A nanobody against a Naegleria kinase-domain protein

A phenylalanine on a β-strand, with helices nearby, is the landmark of this site on a phosphoribulokinase/uridine kinase domain-containing protein from Naegleria. The binder is a 118-residue nanobody. Every structure and binding outcome here comes from computation, with nothing measured at the bench.

Target sequence: MSQQEQPYCEEKTKVICICGSTSSGKSTLAKALNKRYGVVSVCQDLCRSKTFDEIKDPELKGNMECMESVDFDKFEKEINNKLSNFRNNRLLFAEGYLSCCQRDLVTRCFDAIIFLDTTDREVAKKRRWNRTITKHPNRGDDFNEFSQKFDSLIWKYYEKYRNLQMDNIVKSGKEFVVISVDNLASHEVLDRAVEFIELFKKNELENIRNNENYCKPPS

Starting nanobody: QVQLVESGGGLVQPGGSLRLSCVDSRSTSSYYNRNWYRQAPGKERELVAALLGEGLTYYADSVKGRFTISRDNAKNTVYLQMRDLKPEDTAVYYCNLNRLFSSSDSPWGQGTQVTVSS

Modelled complex:
């Protein structure tokens, strides 16, 4: 047992969560980051626990963008599976609009967070309506019914989850950035995300250097 | 680099109001998070409020509903409006800017004293 040999520690893969409101461009950003960094991502939307009809709470019925619809244990399992399968990568992205709703998950699974914020309710309502009529052009959707549901249910729970997630992120002590996307093109969102990621990586290297007994950064 | 000057503190009775100001002598963008911290004697510095990105705000539980953070970009000034002040709000208040919320890449200023007593 040699006490004079300092162990090398491998730099662990850093998990960066991309969260924020629906229709904020999370999946678009994740795809662009995967390409730029040569890495993969985990998508929360593939980790559902319930379908529309299985949501029983009357206030939540009709809102698949609620915590009840997300299987957070499956989400964490998929993150861990990707970490195991892509050990040589230095980054992994996890994306989902509710990914920071559980404080313990934020603490256990994420090293940093990119929060895509949508602040204008009427812009968000218009985007969601246009998506609805484009996807279902012959369903006969009524704008007044949609608008009432959006204001009373969808936006109400968006603001609740926006506040809950930010509270969890701040209290976790994890590094994060908020990107307000309302008036940004996709490439501008990407540029700000990359700037954050590069600053985060630089800060991690400085932390490793300040712990002189354990690790060398990869060169 | 960034130079921040806090002002607006003073002595106030319980239930009173103060508005703190933080002037950045250099231009700051919405990229920076704008934070107010406070530190009472013998206590650790605690985050009180933050203006995150373009308009997302955070408040510590002890001040929610009583404190409001805002900014005036034309004056490069961040405000902390404090209402319904209580003796436990007595502290030195500091502003700070950072690009990474957890990063401490900005030095602390001298702060501004708030004293709440009858």
């Amino acid at each position: 047992m040699s006490q004079q040999e300092q162990p090398y520690c491998e730099e662990k893969t850093k998990v960066i969560c991309i969260c924020g409101s629906t229709s904020s461009g999370k999946s678009t950003l994740a795809k662009a980051l995967n390409k730029r960094y040569g890495v993969v991502s985990v998508c929360q939307d593939l980790c559902r626990s319930k379908t529309f009809d299985e949501i029983k709470d009357p206030e939540l019925k009709g809102n698949m963008e609620c915590m009840e619809s997300v299987d957070f244990d499956k989400f964490e399992k998929e993150i861990n599976n990707k970490l195991s399968n892509f050990r040589n990568n230095r980054l992994l992205f996890a994306e989902g609009y509710l990914s920071c709703c559980q404080r313990d998950l934020v603490t256990r699974c994420f090293d940093a967070i990119i929060f895509l914020d949508t602040t204008d309710r009427e812009v968000a309502k218009k985007r969601r309506w246009n998506r609805t009529i484009t996807k279902h052009p012959n369903r006969g959707d009524d704008f007044n019914e949609f608008s009432q549901k959006f204001d009373s249910l969808i936006w109400k729970y968006y603001e609740k989850y926006r506040n809950l997630q930010m509270d969890n992120i701040v209290k976790s002590g994890k590094e994060f950035v908020v990107i307000s996307v309302d008036n940004l093109a996709s490439h501008e969102v990407l540029d700000r995300a990359v700037e954050f990621i590069e600053l985060f990586k630089k800060n991690e290297l400085e932390n490793i250097r300040n712990n002189e007994n354990y690790c060398k950064p990869p060169s | 680099q960034v130079q921040l000057v806090e002002s607006g503190g003073g002595l106030v009775q319980p239930g009173g109001s103060l508005r703190l100001s933080c002037v950045d002598s250099r231009s700051t963008s919405s990229y920076y998070n704008r934070n107010w911290y406070r530190q009472a004697p013998g206590k650790e510095r605690e985050l009180v409020a933050a203006l995150l990105g373009e308009g997302l705000t955070y408040y510590a539980d002890s001040v929610k509903g009583r404190f409001t953070i805002s900014r005036d970009n034309a004056k490069n000034t961040v405000y902390l409006q404090m209402r319904d002040l209580k003796p436990e709000d007595t502290a030195v208040y500091y502003c700070n800017l950072n690009r990474l919320f957890s990063s401490s890449d900005s030095p602390w200023g001298q702060g501004t004293q708030v004293t709440v007593s009858s």

Residues are numbered sequentially along each chain, without an antibody numbering scheme. The phenylalanine is target Phe176. Mutations are always in the nanobody, and each variant is built on and compared with the current lead, initially the starting design.

1. In CDR2, Leu56 rests on target Arg162, Met166 and Val178; in CDR3, Phe101 rests on Val170 and Phe176. Is L56I + F101L predicted to be favourable or unfavourable for binding? Result: Neither; it looks neutral, and the lead stands. Ile56 adds target Phe115 and Asp117, while Leu101 trades Val170 for Gly173 and hydrogen-bonds through its backbone to Glu175. Nanobody Glu54 loses its backbone bond to target Ser180, so gains and losses may cancel.

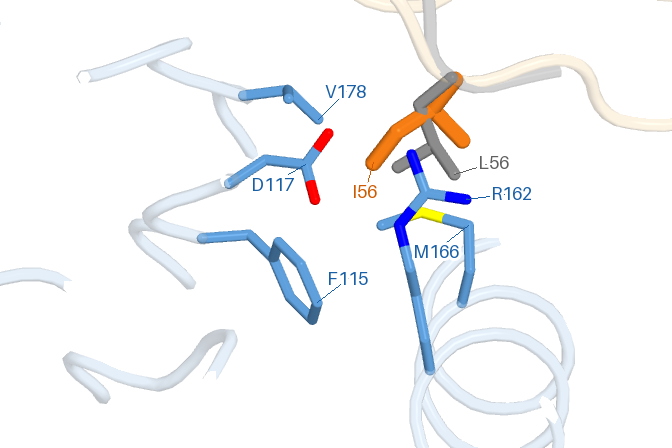
L56I beside target Phe115, Asp117, Arg162, Met166 and Val178, with the old side chain gray, the new one orange and target residues blue. In every panel, a dashed line is a polar contact in that particular model; some don't hold up in repeat predictions, and the text doesn't count them.

2. Ser30 in CDR1 only grazes target Arg192. Can S30R be regarded as beneficial for predicted engagement? Result: No, it is strongly detrimental and is dropped. The variant has no reliable modelled placement. Repulsion between the new arginine and target Arg192 is a plausible cause.

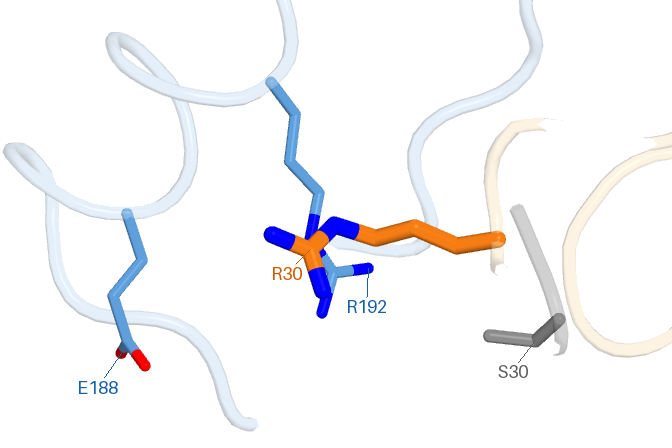
S30R overlaid on the lead's pose, near target Glu188 and Arg192.

3. Phe101 lies against target Val170 and Phe176. Is F101R bad news for predicted binding? Result: No, it is very good news, and this variant becomes the current lead. Arg101 hydrogen-bonds to the target backbone at Val170 and Lys174 and lies along Val170, Gly173 and Glu175. The backbones of Arg101 and nanobody Ser102 also bond to Glu175. A target helix gives way to a loop here, and its exposed carbonyl oxygens probably suit a positive hydrogen-bond donor better than a phenyl ring.

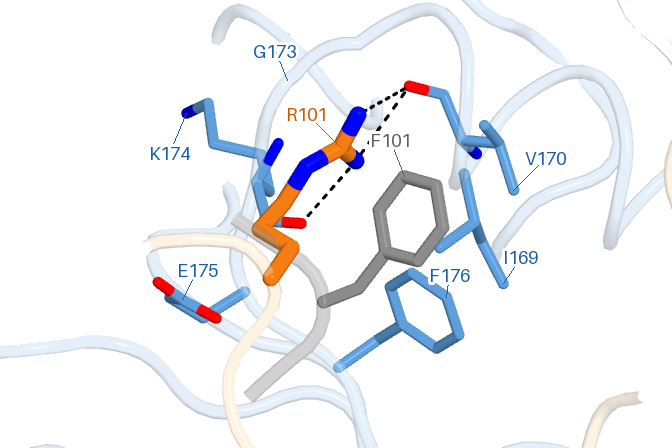
F101R with target Ile169, Val170, Gly173, Lys174, Glu175 and Phe176.

4. Leu56 now contacts target Arg162 and Met166. Is the L56Y variant expected to be a poorer binder than the current lead? Result: Yes, much poorer, so it is set aside. No dependable complex emerges, leaving no contacts to explain why. The larger ring may be hard to accommodate in this particular sequence.

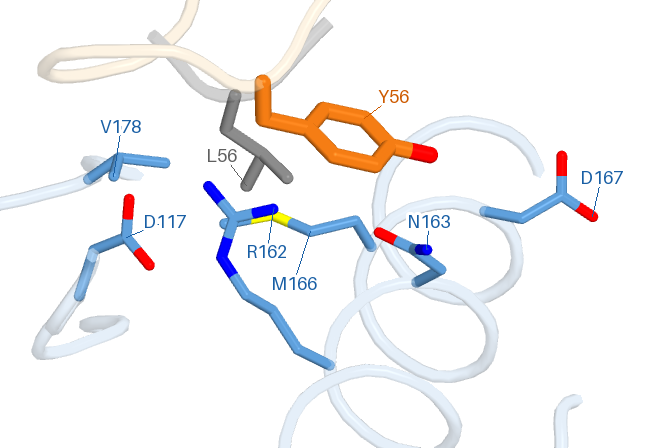
L56Y near target Arg162, Asn163, Met166 and Val178.

5. Leu100 in CDR3 nestles among target Glu175, Phe196, Leu199 and Asn203. State whether L100N is favourable or unfavourable for modelled binding. Result: Highly unfavourable; Leu100 stays. Asn100 merely brushes target Gly173, and the nanobody shifts, with its Ser104 and Asp105 reaching target Glu206 and Lys202. These polar links apparently cannot replace a leucine covering a largely hydrophobic patch.

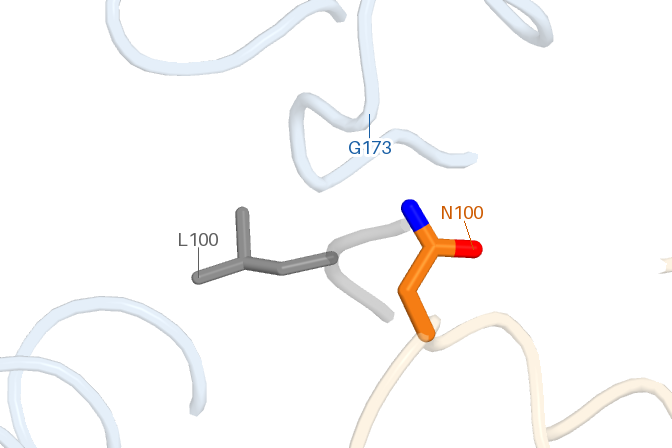
L100N near target Gly173, with the earlier binder overlaid on the variant's pose.

6. Leu52 in CDR2 covers target Met166, Phe176 and Val178, and Leu56 meets Arg162 and Met166. Is L52P + L56I predicted to benefit engagement? Result: No, it is very detrimental and is discarded. Ile56 keeps its partners, but Pro52 misses Val178, the pose moves, and nanobody Glu54 leaves target Ser180. Since L56I was tolerated in the first variant, the short, rigid proline is the likelier cause, though it is not tested alone.

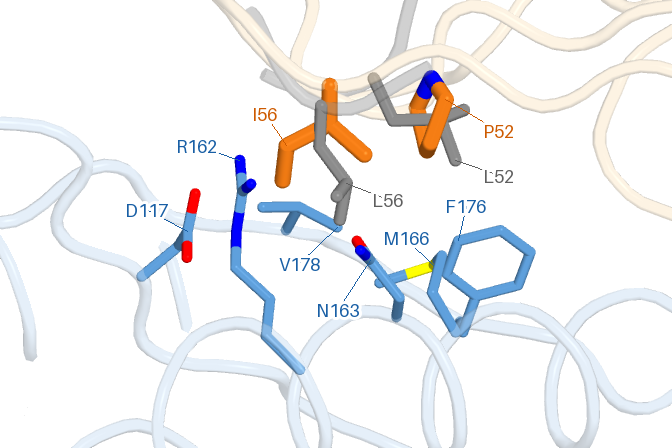
L52P + L56I with target Arg162, Met166, Phe176 and Val178.

7. Tyr58 in CDR2 leans on target Val170. Does the prediction make Y58G bad news for binding? Result: Yes, very bad news; Tyr58 is retained. The nanobody finds no convincing position. Glycine removes the ring that covers the valine and may also loosen CDR2.

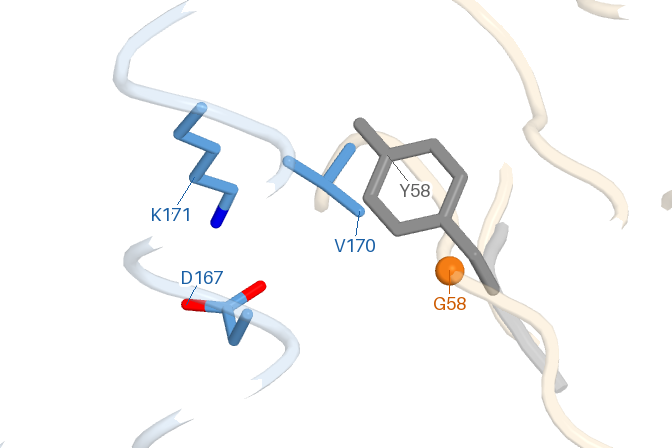
Y58G near target Asp167, Val170 and Lys171.

8. Asn33 in CDR1 just skims target Phe176, while Leu100 fills the patch by Phe196 and Leu199. Is N33Y + L100T predicted to bind more poorly than the current lead? Result: Yes, far more poorly, and neither mutation is kept. Tyr33 only grazes target Phe176, Val177 and Val178. Thr100 loses Phe196 and makes glancing contact with Glu175, Leu199 and Asn203, and CDR2 loses contacts too. Weaker packing at position 100 would echo L100N, but either mutation could contribute.

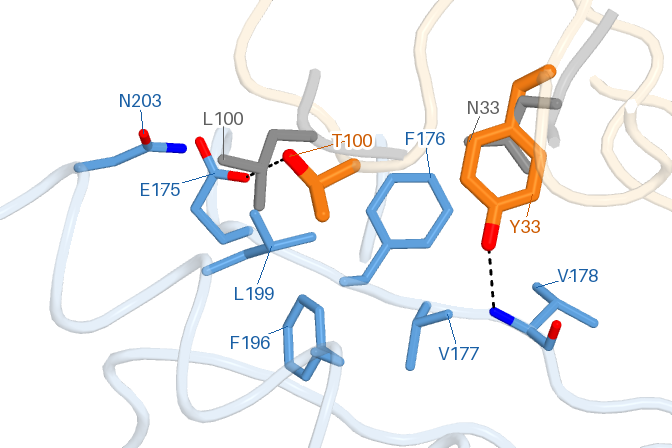
N33Y + L100T with target Phe176, Val177, Val178, Phe196 and Leu199.

9. Tyr31 in CDR1 sits against target Arg192, and Arg101 bonds to the backbone at Val170, Lys174 and Glu175. Is Y31W + R101Q favourable or unfavourable for computed binding? Result: Unfavourable; the lead is unchanged. Trp31 spreads over target Val177, Arg192 and Glu195, but Gln101 retains only the bond to Val170. The shorter, uncharged glutamine probably costs more than tryptophan offers, although their effects are not separated.

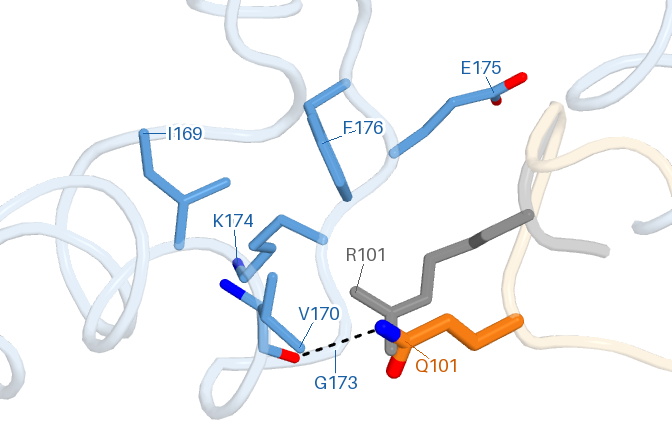
R101Q with target Val170, Gly173, Lys174 and Glu175.

10. Tyr31 contacts target Arg192, and Leu100 contacts Glu175, Phe196, Leu199 and Asn203. Can Y31L + L100Q be expected to help engagement? Result: No, it is detrimental and goes no further. Leu31 touches target Arg192 and Glu195. Gln100 loses Glu175 but still reaches Phe196 and Leu199, and hydrogen-bonds to Asn203. Its length may explain why the setback is milder than with asparagine or threonine, though Y31L clouds the comparison.

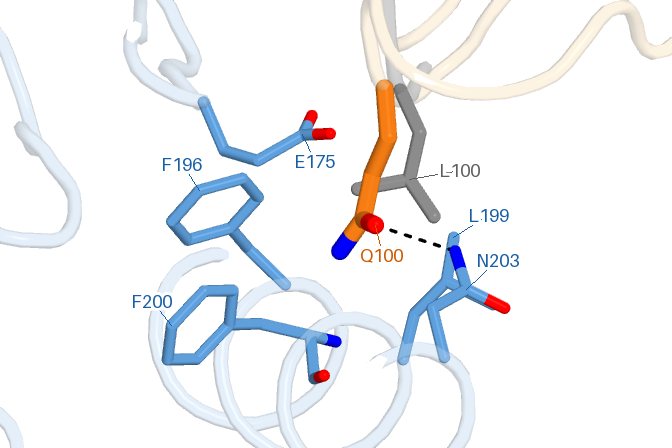
L100Q with target Glu175, Phe196, Leu199 and Asn203.

11. Ser29 in CDR1 has no lasting contact with the target, and Leu56 rests on Arg162 and Met166. Is S29P + L56Y bad news for modelled binding? Result: No, it is good news, and the pair joins F101R in the new lead. Tyr56 keeps both contacts and adds a hydrogen bond to target Asn163, while nanobody Arg101 gains target Phe176. Since L56Y alone fared badly on the same lead, S29P makes the difference in this pairing. Pro29 has no steady contact either, so the interface does not explain the rescue; it may stiffen CDR1.

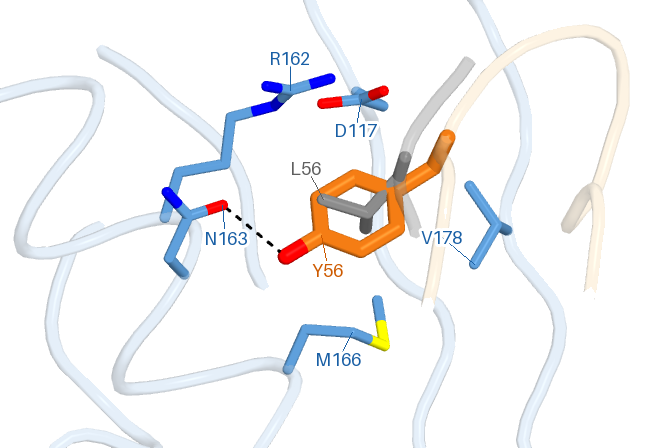
L56Y with target Asp117, Arg162, Asn163, Met166 and Val178.

12. Arg101 now donates hydrogen bonds to the target backbone at Ile169, Val170 and Lys174. Is the R101D variant a poorer predicted binder than the current lead? Result: Yes, much poorer; arginine stays. Asp101 makes no persistent contact, and its neighbours Arg99 and Ser102 lose hold of target Leu199 and Glu175, respectively. A short, negative side chain cannot donate those bonds and is probably repelled by the carbonyls and Glu175.

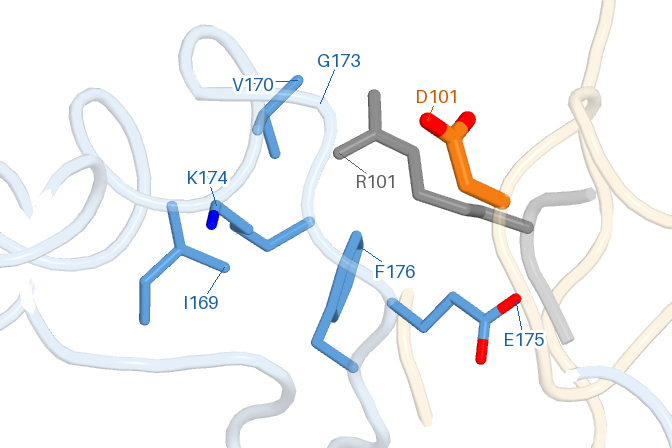
R101D with target Ile169, Val170, Lys174, Glu175 and Phe176.

13. Leu52 covers target Met166, Phe176 and Val178, and adjacent Gly53 lightly brushes Val178. State whether L52D + G53A is favourable or unfavourable for predicted binding. Result: Strongly unfavourable, and both are rejected. No trustworthy pose is found. Burying a charge on this hydrophobic surface is likely to be costly, though the added methyl at position 53 could also interfere.

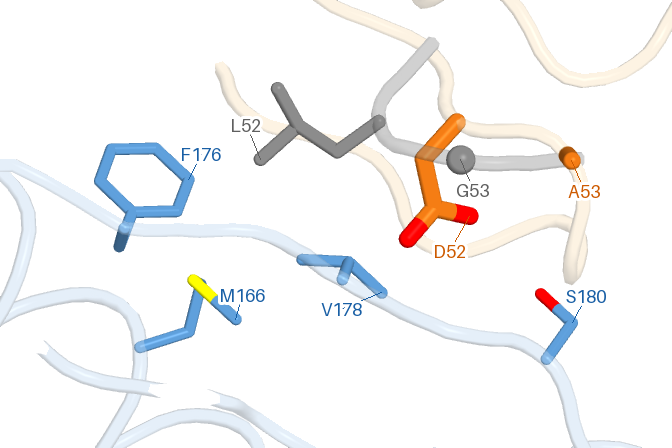
L52D + G53A overlaid on the lead's pose, near target Met166, Phe176, Val178 and Ser180.

14. Ser102 in CDR3 hydrogen-bonds to target Glu175 and Asn203, also engaging Glu175 through its backbone. Is S102R beneficial for computed engagement? Result: No, it is inconsequential, so Ser102 remains. Arg102 preserves the backbone bond, lies against target Lys174 and bonds to the backbone of Gly173, while nanobody Arg101 loses its bond to target Ile169. This looks like an even exchange.

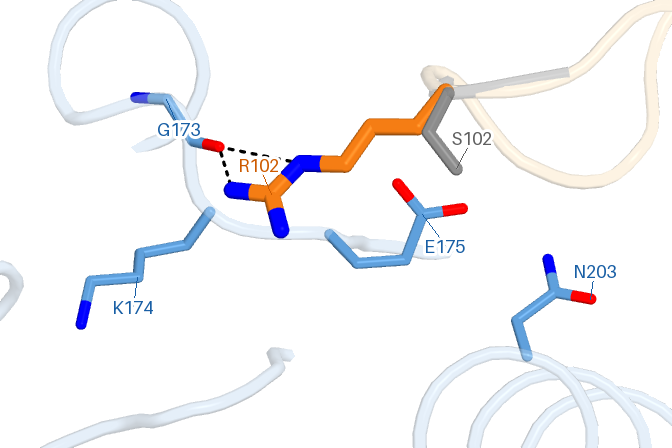
S102R with target Gly173, Lys174, Glu175 and Asn203.

15. Tyr31 lies on target Arg192 and Glu195, hydrogen-bonding to the latter. Is Y31D expected to be bad news for binding? Result: No, neither good nor bad, and the lead keeps its tyrosine. Asp31 forms a salt bridge with target Arg192 but also sits near the negative Glu195. Attraction and repulsion plausibly offset each other.

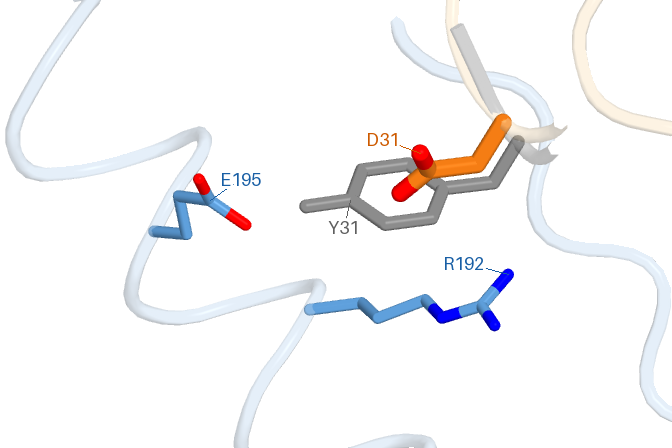
Y31D with target Arg192 and Glu195.

16. Tyr56 rests on target Arg162 and Met166 and hydrogen-bonds to Asn163. Is the Y56H variant modelled as a poorer binder than the current lead? Result: Yes, it is poorer and is not adopted. His56 keeps the packing partners but hydrogen-bonds to Arg162 instead of Asn163. The smaller ring probably lacks tyrosine's reach along this helix.

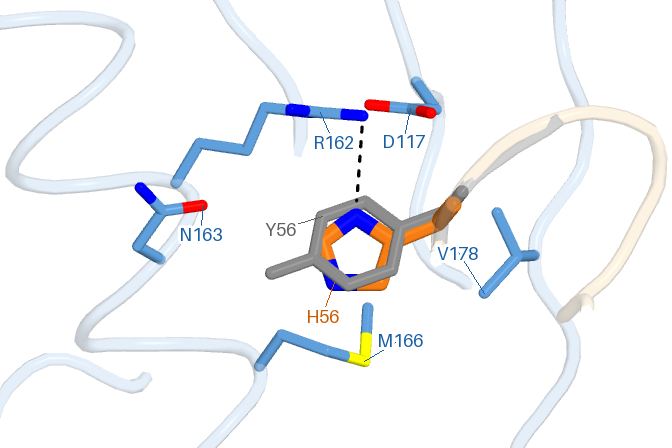
Y56H with target Arg162, Asn163, Met166 and Val178.

The best design overall is variant 11, carrying S29P + L56Y + F101R. It is predicted to bind far better than the starting nanobody, with a confidently modelled interface.

Final nanobody: QVQLVESGGGLVQPGGSLRLSCVDSRSTPSYYNRNWYRQAPGKERELVAALLGEGYTYYADSVKGRFTISRDNAKNTVYLQMRDLKPEDTAVYYCNLNRLRSSSDSPWGQGTQVTVSS

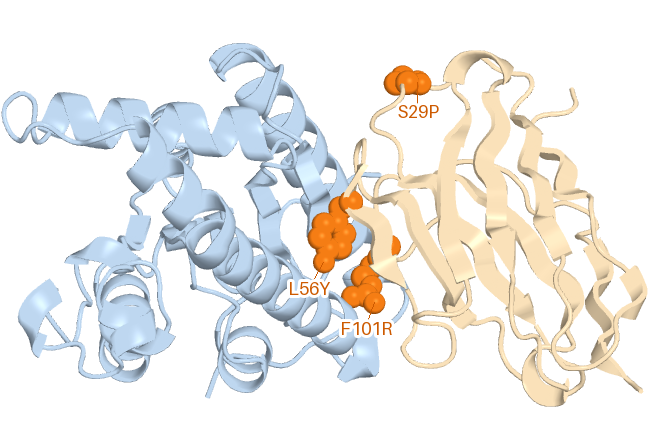
The whole final complex, with the target pale blue, the nanobody pale orange and side chains that differ from the start as orange spheres.

For this target, the predictions favour hydrophobic cover on either side of a well-placed positive charge. Nanobody position 101 does best with arginine, whose long side chain donates hydrogen bonds to the target backbone from Ile169 to Lys174. Leucine suits position 100, against target Phe196 and Leu199, and position 52, against Met166, Phe176 and Val178. Nanobody Tyr58 is worth keeping over target Val170. Tyrosine at position 56 reaches target Asn163, but is favoured only in company with Pro29. Nanobody positions 31 and 102 are more forgiving, accepting aspartate and arginine, respectively, without gain.

The predictions argue against aspartate at 101, arginine at 30 beside target Arg192, glycine at 58, histidine at 56 and polar replacements for Leu100. Proline or aspartate at 52 also looks risky, although each appears only alongside another mutation.